# Reading a nanobody interface, change by change

The target is a DUF3347 domain-containing protein from Sphingobacterium: MTLAACNNSKPNHTHAAHTAKEDEETSAATHETKADTAGVADTASKAEVTETAANTKADAPVAKDRSLDEVYSAYFELKDALARDNGQVAQQAAKKMQAVVAKIDAAKLETATAAAWKQYQRKLAFDTEHIAGIDENGHQREHFVTLSKNMYALLKVVKPDAPVYYQHCPMYNEGKGAHWLSKQKAIDNPYLGKSMPTCGSTVETIQ

The starting nanobody, numbered sequentially along its chain: DVQLVESGGGLVQPGGSLRLSCAASESSLSKYSIAWYRQGPGEQRELVAVINSKGITAYADSVKGRFTISRDNAKNMVYLLMSNLRPEDTAVYYCNRLFKGPWGQGTQVTVSS

Here is the predicted structure of the unmutated complex.
């Protein structure tokens, strides 16, 4: 492997793809982020439907809903800025994301999407605000770890129109590793930046 | 902060080899990603190699295939084996936890015929 992927053959492997999905109820894989929105699963086959979405976590599968696309777009701009080591552009992308997160009104969303949004909106806002307040990559990247975890949980529930790749670098975050999301399968690492841009691997495709 | 001391630099001919050492005196390195950096004359410090707590490694493109980072947790050491050295590898080499400071004195590597 000539890619600058991190060179230990064990854990960054695609074999996880074979575990396959039984279906929508996969969110249990992530531990507490979740977002296991329970929810409205009880609507169908009963003549009378019991809505449970209000009390559920955001990890229940939701049909592809595009109402959050501006949030996703702003996140990807931020990821790309970090991959280029550009703290000022990252700050600007975070300010854009902060504005988009603040303007989405849960009352205007479909029920399952609204439940997920209520669970994650403030978490996204917290890290986005901190990234927007500084132009120094190190602090931005620290908040980007948690931002990416919450974005992943949200995307598992409110699926994107096109594939999104959940990617991982084993080096960052004091050796614990860190994840991010990308619209491109190719690795362009937002944590190591231009120093080691291809370090990492795709661990899940969300669609 | 974890204080790290670099050693093992020296003067070597092109094509030669050196092994640099990174030691900590008071704190275990075993839980951290440890990185080697270098700074050539008039240049910015650049990341060269990193090894995480599980032994997974990554390298800058300029050194892949020539440099090997390793760790010995029993000795609380991290090493950089540099092979097939080139004049452009001339630099002061530093080790640290990935993206942390402060920096030690470093160890000078000079590749010259």
């Amino acid at each position: 492997m000539t890619l600058a992927a991190c060179n230990n053959s064990k854990p960054n492997h695609t074999h996880a793809a074979h575990t396959a999905k039984e279906d929508e109820e996969t969110s249990a894989a992530t531990h507490e982020t979740k977002a296991d929105t329970a929810g409205v699963a009880d609507t169908a086959s009963k003549a009378e439907v019991t809505e449970t979405a209000a009390n559920t976590k955001a990890d229940a599968p939701v049909a592809k809903d595009r109402s959050l696309d501006e949030v996703y777009s702003a996140y990807f701009e931020l990821k790309d800025a970090l991959a280029r080591d550009n703290g000022q552009v990252a700050q600007q992308a975070a300010k854009k994301m902060q504005a988009v997160v603040a303007k989405i009104d849960a009352a205007k969303l479909e029920t399952a999407t609204a439940a997920a949004w209520k669970q994650y909106q403030r978490k996204l806002a917290f890290d986005t605000e901190h990234i927007a307040g500084i132009d120094e990559n190190g602090h931005q990247r620290e908040h980007f770890v948690t931002l990416s975890k919450n974005m992943y949980a949200l995307l598992k529930v409110v699926k994107p129109d096109a594939p999104v790749y959940y990617q991982h670098c084993p080096m960052y975050n004091e050796g614990k590793g860190a994840h991010w999301l990308s619209k491109q399968k190719a690795i362009d690492n937002p944590y190591l930046g231009k120093s080691m841009p291809t370090c990492g691997s795709t661990v899940e495709t969300i669609q | 902060d974890v204080q790290l001391v670099e050693s093992g630099g020296g003067l070597v001919q092109p094509g030669g080899s050196l092994r640099l050492s990174c030691a900590a005196s008071e704190s275990s390195l075993s839980k951290y990603s440890i990185a080697w950096y270098r700074q050539g004359p008039g240049e910015q410090r650049e990341l060269v190699a990193v090894i995480n707590s599980k032994g997974i490694t990554a390298y800058a493109d300029s050194v892949k295939g020539r440099f090997t980072i390793s760790r010995d947790n029993a000795k609380n050491m991290v090493y950089l084996l540099m092979s097939n050295l080139r004049p452009e590898d001339t630099a002061v080499y530093y080790c640290n936890r990935l993206f942390k400071g402060p920096w030690g004195q470093g160890t000078q590597v000079t590749v010259s015929s």

All structures and binding outcomes here are computed predictions, not measurements.

## 1. Leu98→Val

The binder's Leu98, in CDR3, rests against the target's Met171. Can a shorter hydrophobic side chain do the job?

The change is predicted to impair binding severely, and no reliable pose emerges. Valine may lack the reach. The starting sequence remains the working design.

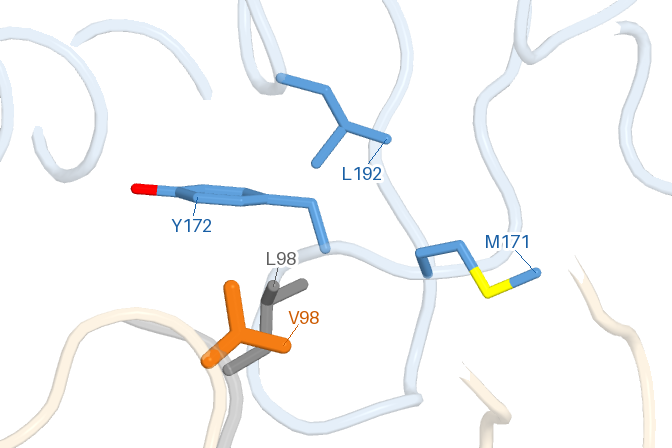
Leu98→Val on the earlier pose, with target Met171, Tyr172 and Leu192 (old side chain gray, new orange, target blue). Dashes in these pictures mark polar contacts in a single prediction; the text goes by what most predictions agree on, which may be fewer bonds.

## 2. Gly55→Asn

Gly55, in CDR2, has no stable contact with the target. Would a polar side chain find one?

Predicted binding is essentially unchanged. The pose moves, but asparagine finds no partner either, so glycine stays.

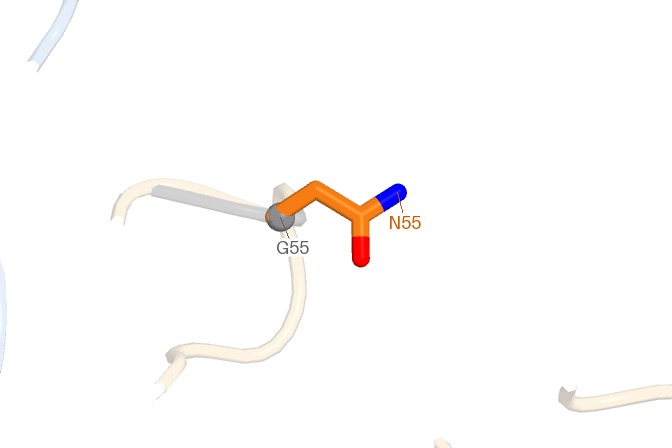
Gly55→Asn, with no target residue close enough to draw.

## 3. Ser33→Met

In CDR1, Ser33 hydrogen-bonds to the backbone of target Met171 and Gly175. What happens with methionine here?

It is predicted to impair binding greatly, leaving no dependable pose. The long side chain probably crowds the target's loop, and serine is retained.

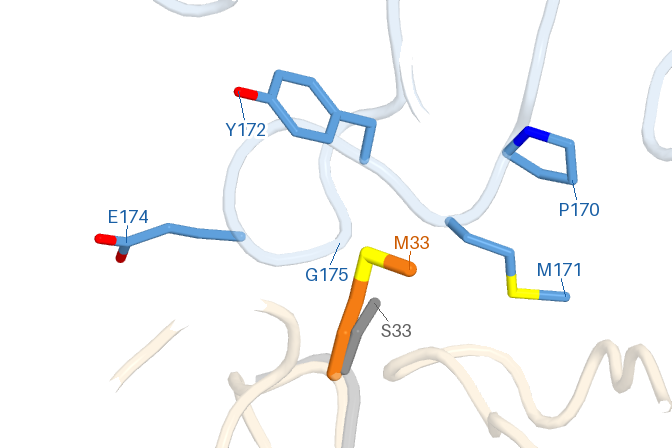
Ser33→Met on the earlier pose, with target Pro170, Met171, Tyr172, Glu174 and Gly175.

## 4. Gly55→Leu and Thr57→Phe

Gly55 is still without a partner, while Thr57, also in CDR2, shares a backbone hydrogen bond with target Asn7. How do two larger hydrophobic residues fare?

Together they are predicted to improve binding, and this variant becomes the working design. In a shifted pose, Phe57 keeps the bond and lies against target Asn7, Asn8 and Ser9, while Leu55 grazes Asn7 and Asn8. The binder's Ala58 gains contact with Cys199, though Ser33 loses its bond to Gly175. Added packing may explain the gain, but neither change can take sole credit.

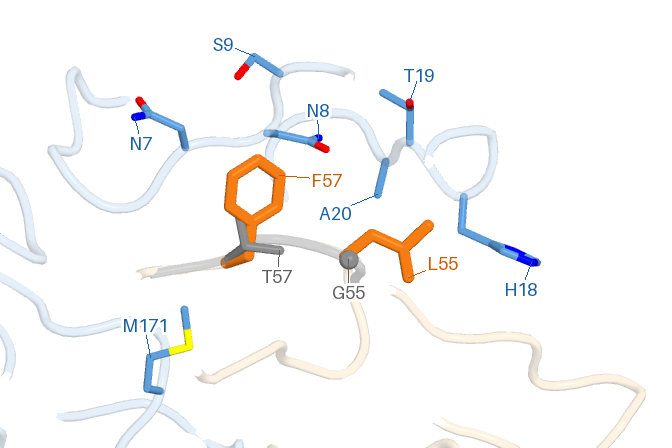
Gly55→Leu and Thr57→Phe, with target residues including Asn7, Asn8, Ser9 and Met171.

## 5. Asn52→Val and Ala58→Leu

In CDR2, Asn52 hydrogen-bonds to the backbone of target Pro170 and touches Met171. Ala58 sits against target Met196 and Cys199. Do these sites suit more hydrophobic residues?

The pair is predicted to impair binding sharply and is dropped. No trustworthy pose remains. The lost hydrogen bond, crowding at 58, or both could be responsible.

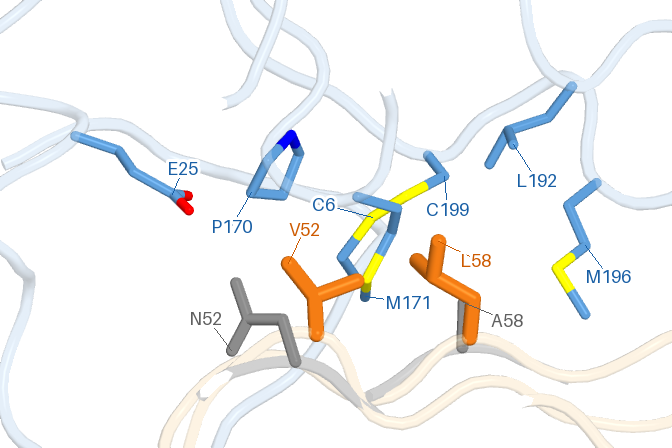
Asn52→Val and Ala58→Leu on the earlier pose, with target residues including Pro170, Met171, Met196 and Cys199.

## 6. Leu55→Val

Leu55 only brushes target Asn7 and Asn8. Does its exact shape matter?

Valine is predicted to impair binding heavily, so leucine stays. Val55 has no lasting contact, and the pose shifts. Despite gains elsewhere, Phe57 loses its hold on target Asn7 and Ser9. Branching next to the backbone may disturb CDR2.

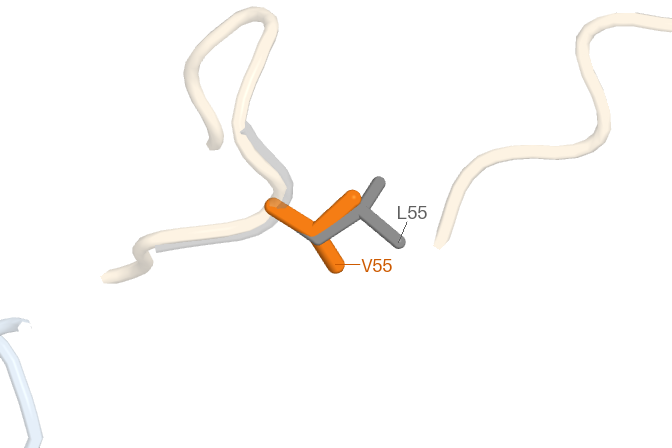
Leu55→Val, with no target residue within drawing range.

## 7. Lys54→Phe and Phe57→Asn

CDR2's Lys54 skims target Asn8, while Phe57 lies along Asn7 to Ser9. What if the ring moves to 54?

This variant is predicted to impair binding badly and is set aside. In the altered pose, Phe54 finds no partner and Asn57 only grazes target Ala5, Cys6 and Met171. Lost packing at 57 is a plausible cause, though the changes cannot be separated.

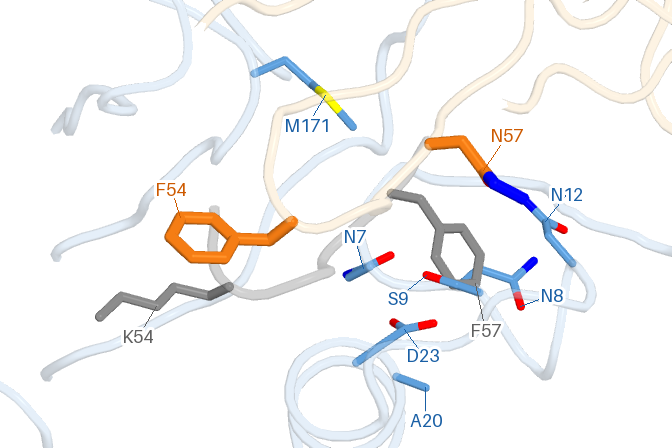
Lys54→Phe and Phe57→Asn, with target residues including Asn7, Asn8, Ser9 and Met171.

## 8. Lys31→Tyr

Lys31, in CDR1, lightly touches target Glu174 and Gly175. How would an aromatic ring do?

Tyrosine is predicted to impair binding substantially, and lysine is kept. Tyr31 just reaches Glu174. As the pose shifts, the binder's Tyr32 gains packing against that glutamate, but Phe57, Ala58 and Lys100 each lose a contact. Removing a positive charge near Glu174 may contribute.

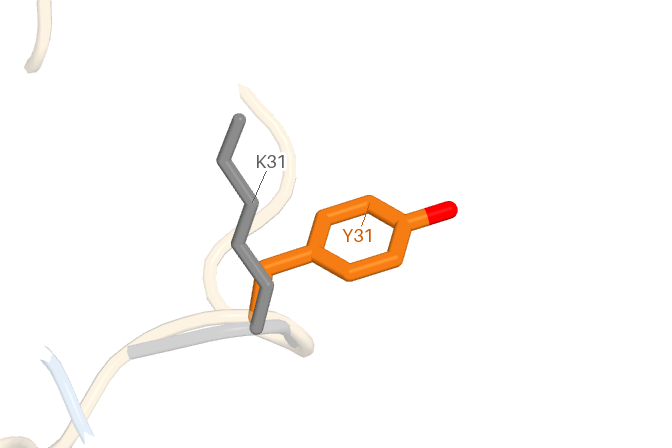
Lys31→Tyr, with no target residue near enough to show.

## 9. Ser33→Val

Ser33 still hydrogen-bonds to the backbone of target Met171. What comes of trading its hydroxyl for a compact hydrophobic side chain?

The change is predicted to improve binding and joins the working design. Val33 only brushes target Met171, Glu174 and Gly175, but the pose adjusts. Phe57 now packs against target Ala4 and Ala5 and makes a backbone bond with Cys6. Valine perhaps fits where methionine is too long, and the benefit may be indirect.

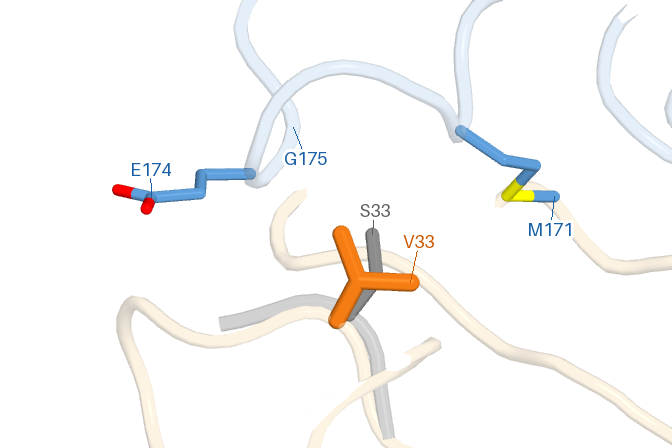
Ser33→Val, with target Met171, Glu174 and Gly175.

## 10. Val33→Ser and Phe57→Thr

Val33 sits lightly on the target's Met171 loop, and Phe57 holds Ala4 to Cys6. What does restoring both starting residues do?

It is predicted to impair binding markedly, so neither reversal is kept. The pose moves and Ser33 regains its bond to Met171, but Thr57 makes only glancing contacts. Variant 4 differs from this one only in having Phe57, which suggests that losing the ring is part of the cost.

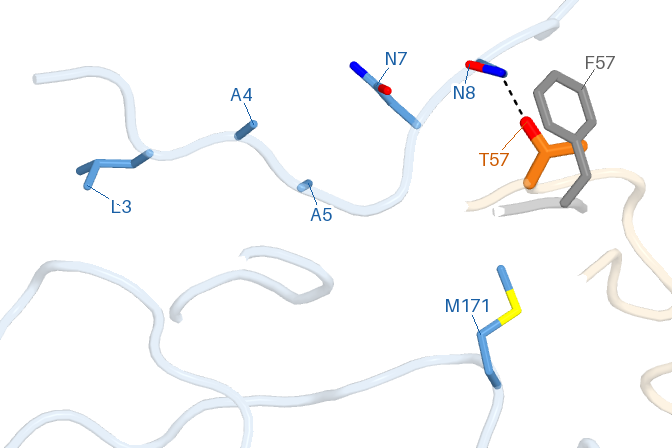
Phe57→Thr, with target Leu3, Ala4, Ala5, Asn7, Asn8 and Met171.

## 11. Phe57→Gly

Phe57 packs against target Ala4 and Ala5 and bonds to Cys6 through its backbone. Is the backbone alone enough?

Glycine is predicted to impair binding greatly, and Phe57 remains. Gly57 merely skims target Cys6, Ser9 and Met171, while the binder's Asn52 and Ile56 both let go of Pro170. The ring probably steadies its neighbors too.

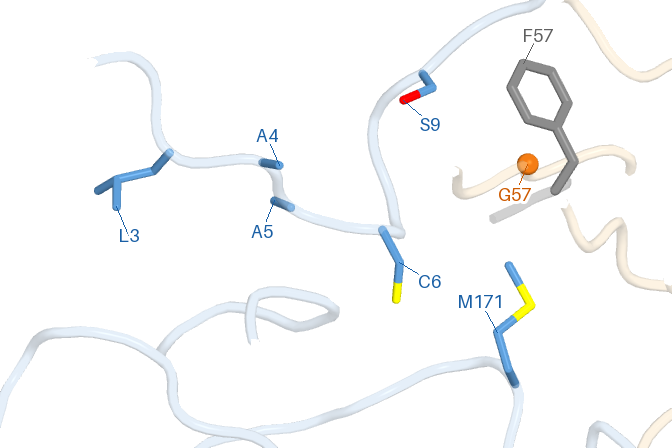
Phe57→Gly, with target Leu3 to Cys6, Ser9 and Met171.

## 12. Leu98→Glu

Leu98 still leans on target Met171. Could a charged residue serve here?

Predicted binding is severely impaired, so leucine stays. In a new pose, Glu98 contacts target Glu174 and hydrogen-bonds to its backbone. However, the Met171 packing goes, as does the salt bridge from the binder's Lys100 to Glu174. Adjacent negative charges probably add to the loss.

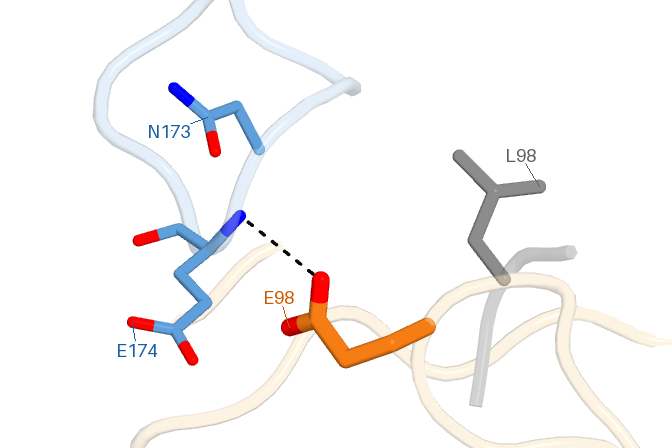
Leu98→Glu, with target Asn173 and Glu174.

## 13. Phe57→Tyr

Phe57 covers target Ala4 and Ala5, with a backbone bond to Cys6. What does adding a hydroxyl do?

Tyrosine is predicted to improve binding and enters the working design. With the pose shifted, Tyr57 keeps those contacts, reaches target Leu3 and adds a backbone bond with Ala4. The binder's Lys54 now meets Met1. The hydroxyl has no evident hydrogen-bond partner, so the gain likely reflects a better overall fit.

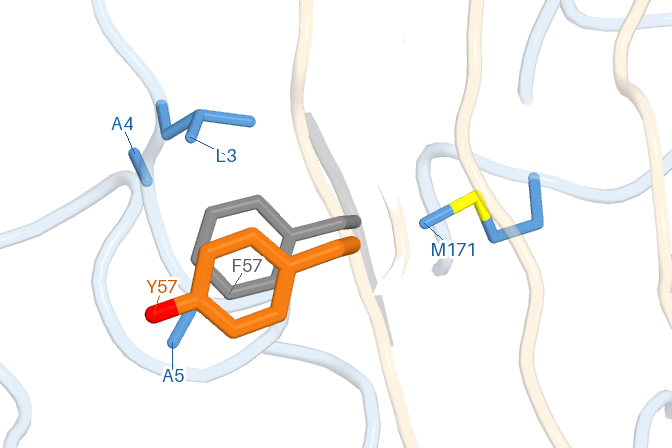
Phe57→Tyr, with target Leu3, Ala4, Ala5 and Met171.

## 14. Ser53→Leu

Ser53, in CDR2, just grazes target Met1. Would leucine make more of this position?

Predicted binding hardly changes, and serine is kept. Leu53 brushes target Gly175, while Lys54 loses Met1. The position seems peripheral.

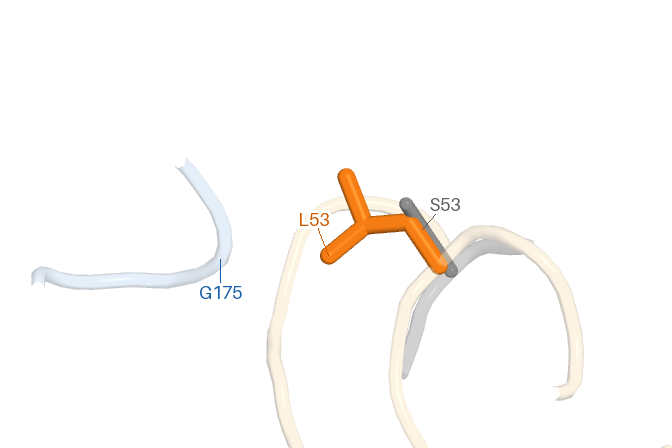
Ser53→Leu, with target Gly175.

## 15. Tyr57→Leu

Tyr57 spans target Leu3 to Ala5 and makes two backbone bonds. Can an aliphatic side chain replace it?

Leucine is predicted to impair binding sharply, so tyrosine stays. The pose shifts, leaving Leu57 faint contacts with target Cys6, Asn8 and Met171. The binder's Asn52, Lys54 and Leu55 lose contacts too. A broad, flat ring seems to matter more than hydrophobicity alone.

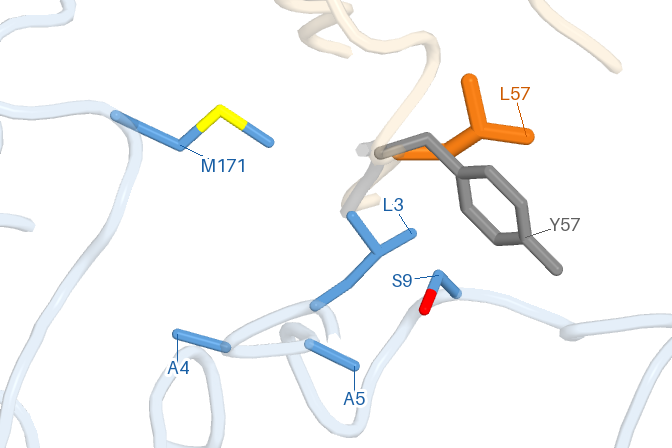
Tyr57→Leu, with target Leu3, Ala4, Ala5, Ser9 and Met171.

## What this target wants

The best design is variant 13, carrying Ser33→Val, Gly55→Leu and Thr57→Tyr, and it is predicted to bind far better than the start: DVQLVESGGGLVQPGGSLRLSCAASESSLSKYVIAWYRQGPGEQRELVAVINSKLIYAYADSVKGRFTISRDNAKNMVYLLMSNLRPEDTAVYYCNRLFKGPWGQGTQVTVSS

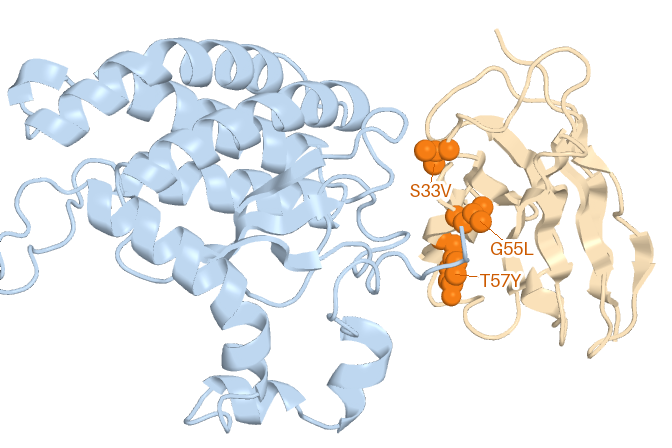
The final complex, with the target pale blue, the binder pale orange and side chains that differ from the start as orange spheres.

The predictions favor a binder that surrounds the target's Met171 with Val50, Asn52, Ile56 and Leu98, with Asn52 also bonding to Pro170's backbone. Along the target's N-terminal residues, they favor leucine at 55 and an aromatic ring at 57, preferably tyrosine, both making backbone hydrogen bonds. Compact valine suits position 33.

The binder's Leu47 and Ala58 cover the target's Met196 region, Phe99 meets Tyr172 and Leu192, and Lys100 pairs with Glu174, though none of these is varied alone.

The predictions disfavor losing the ring at 57, shortening Leu98 or making it acidic, methionine at 33, valine at 55, tyrosine at 31, and Val52 combined with Leu58.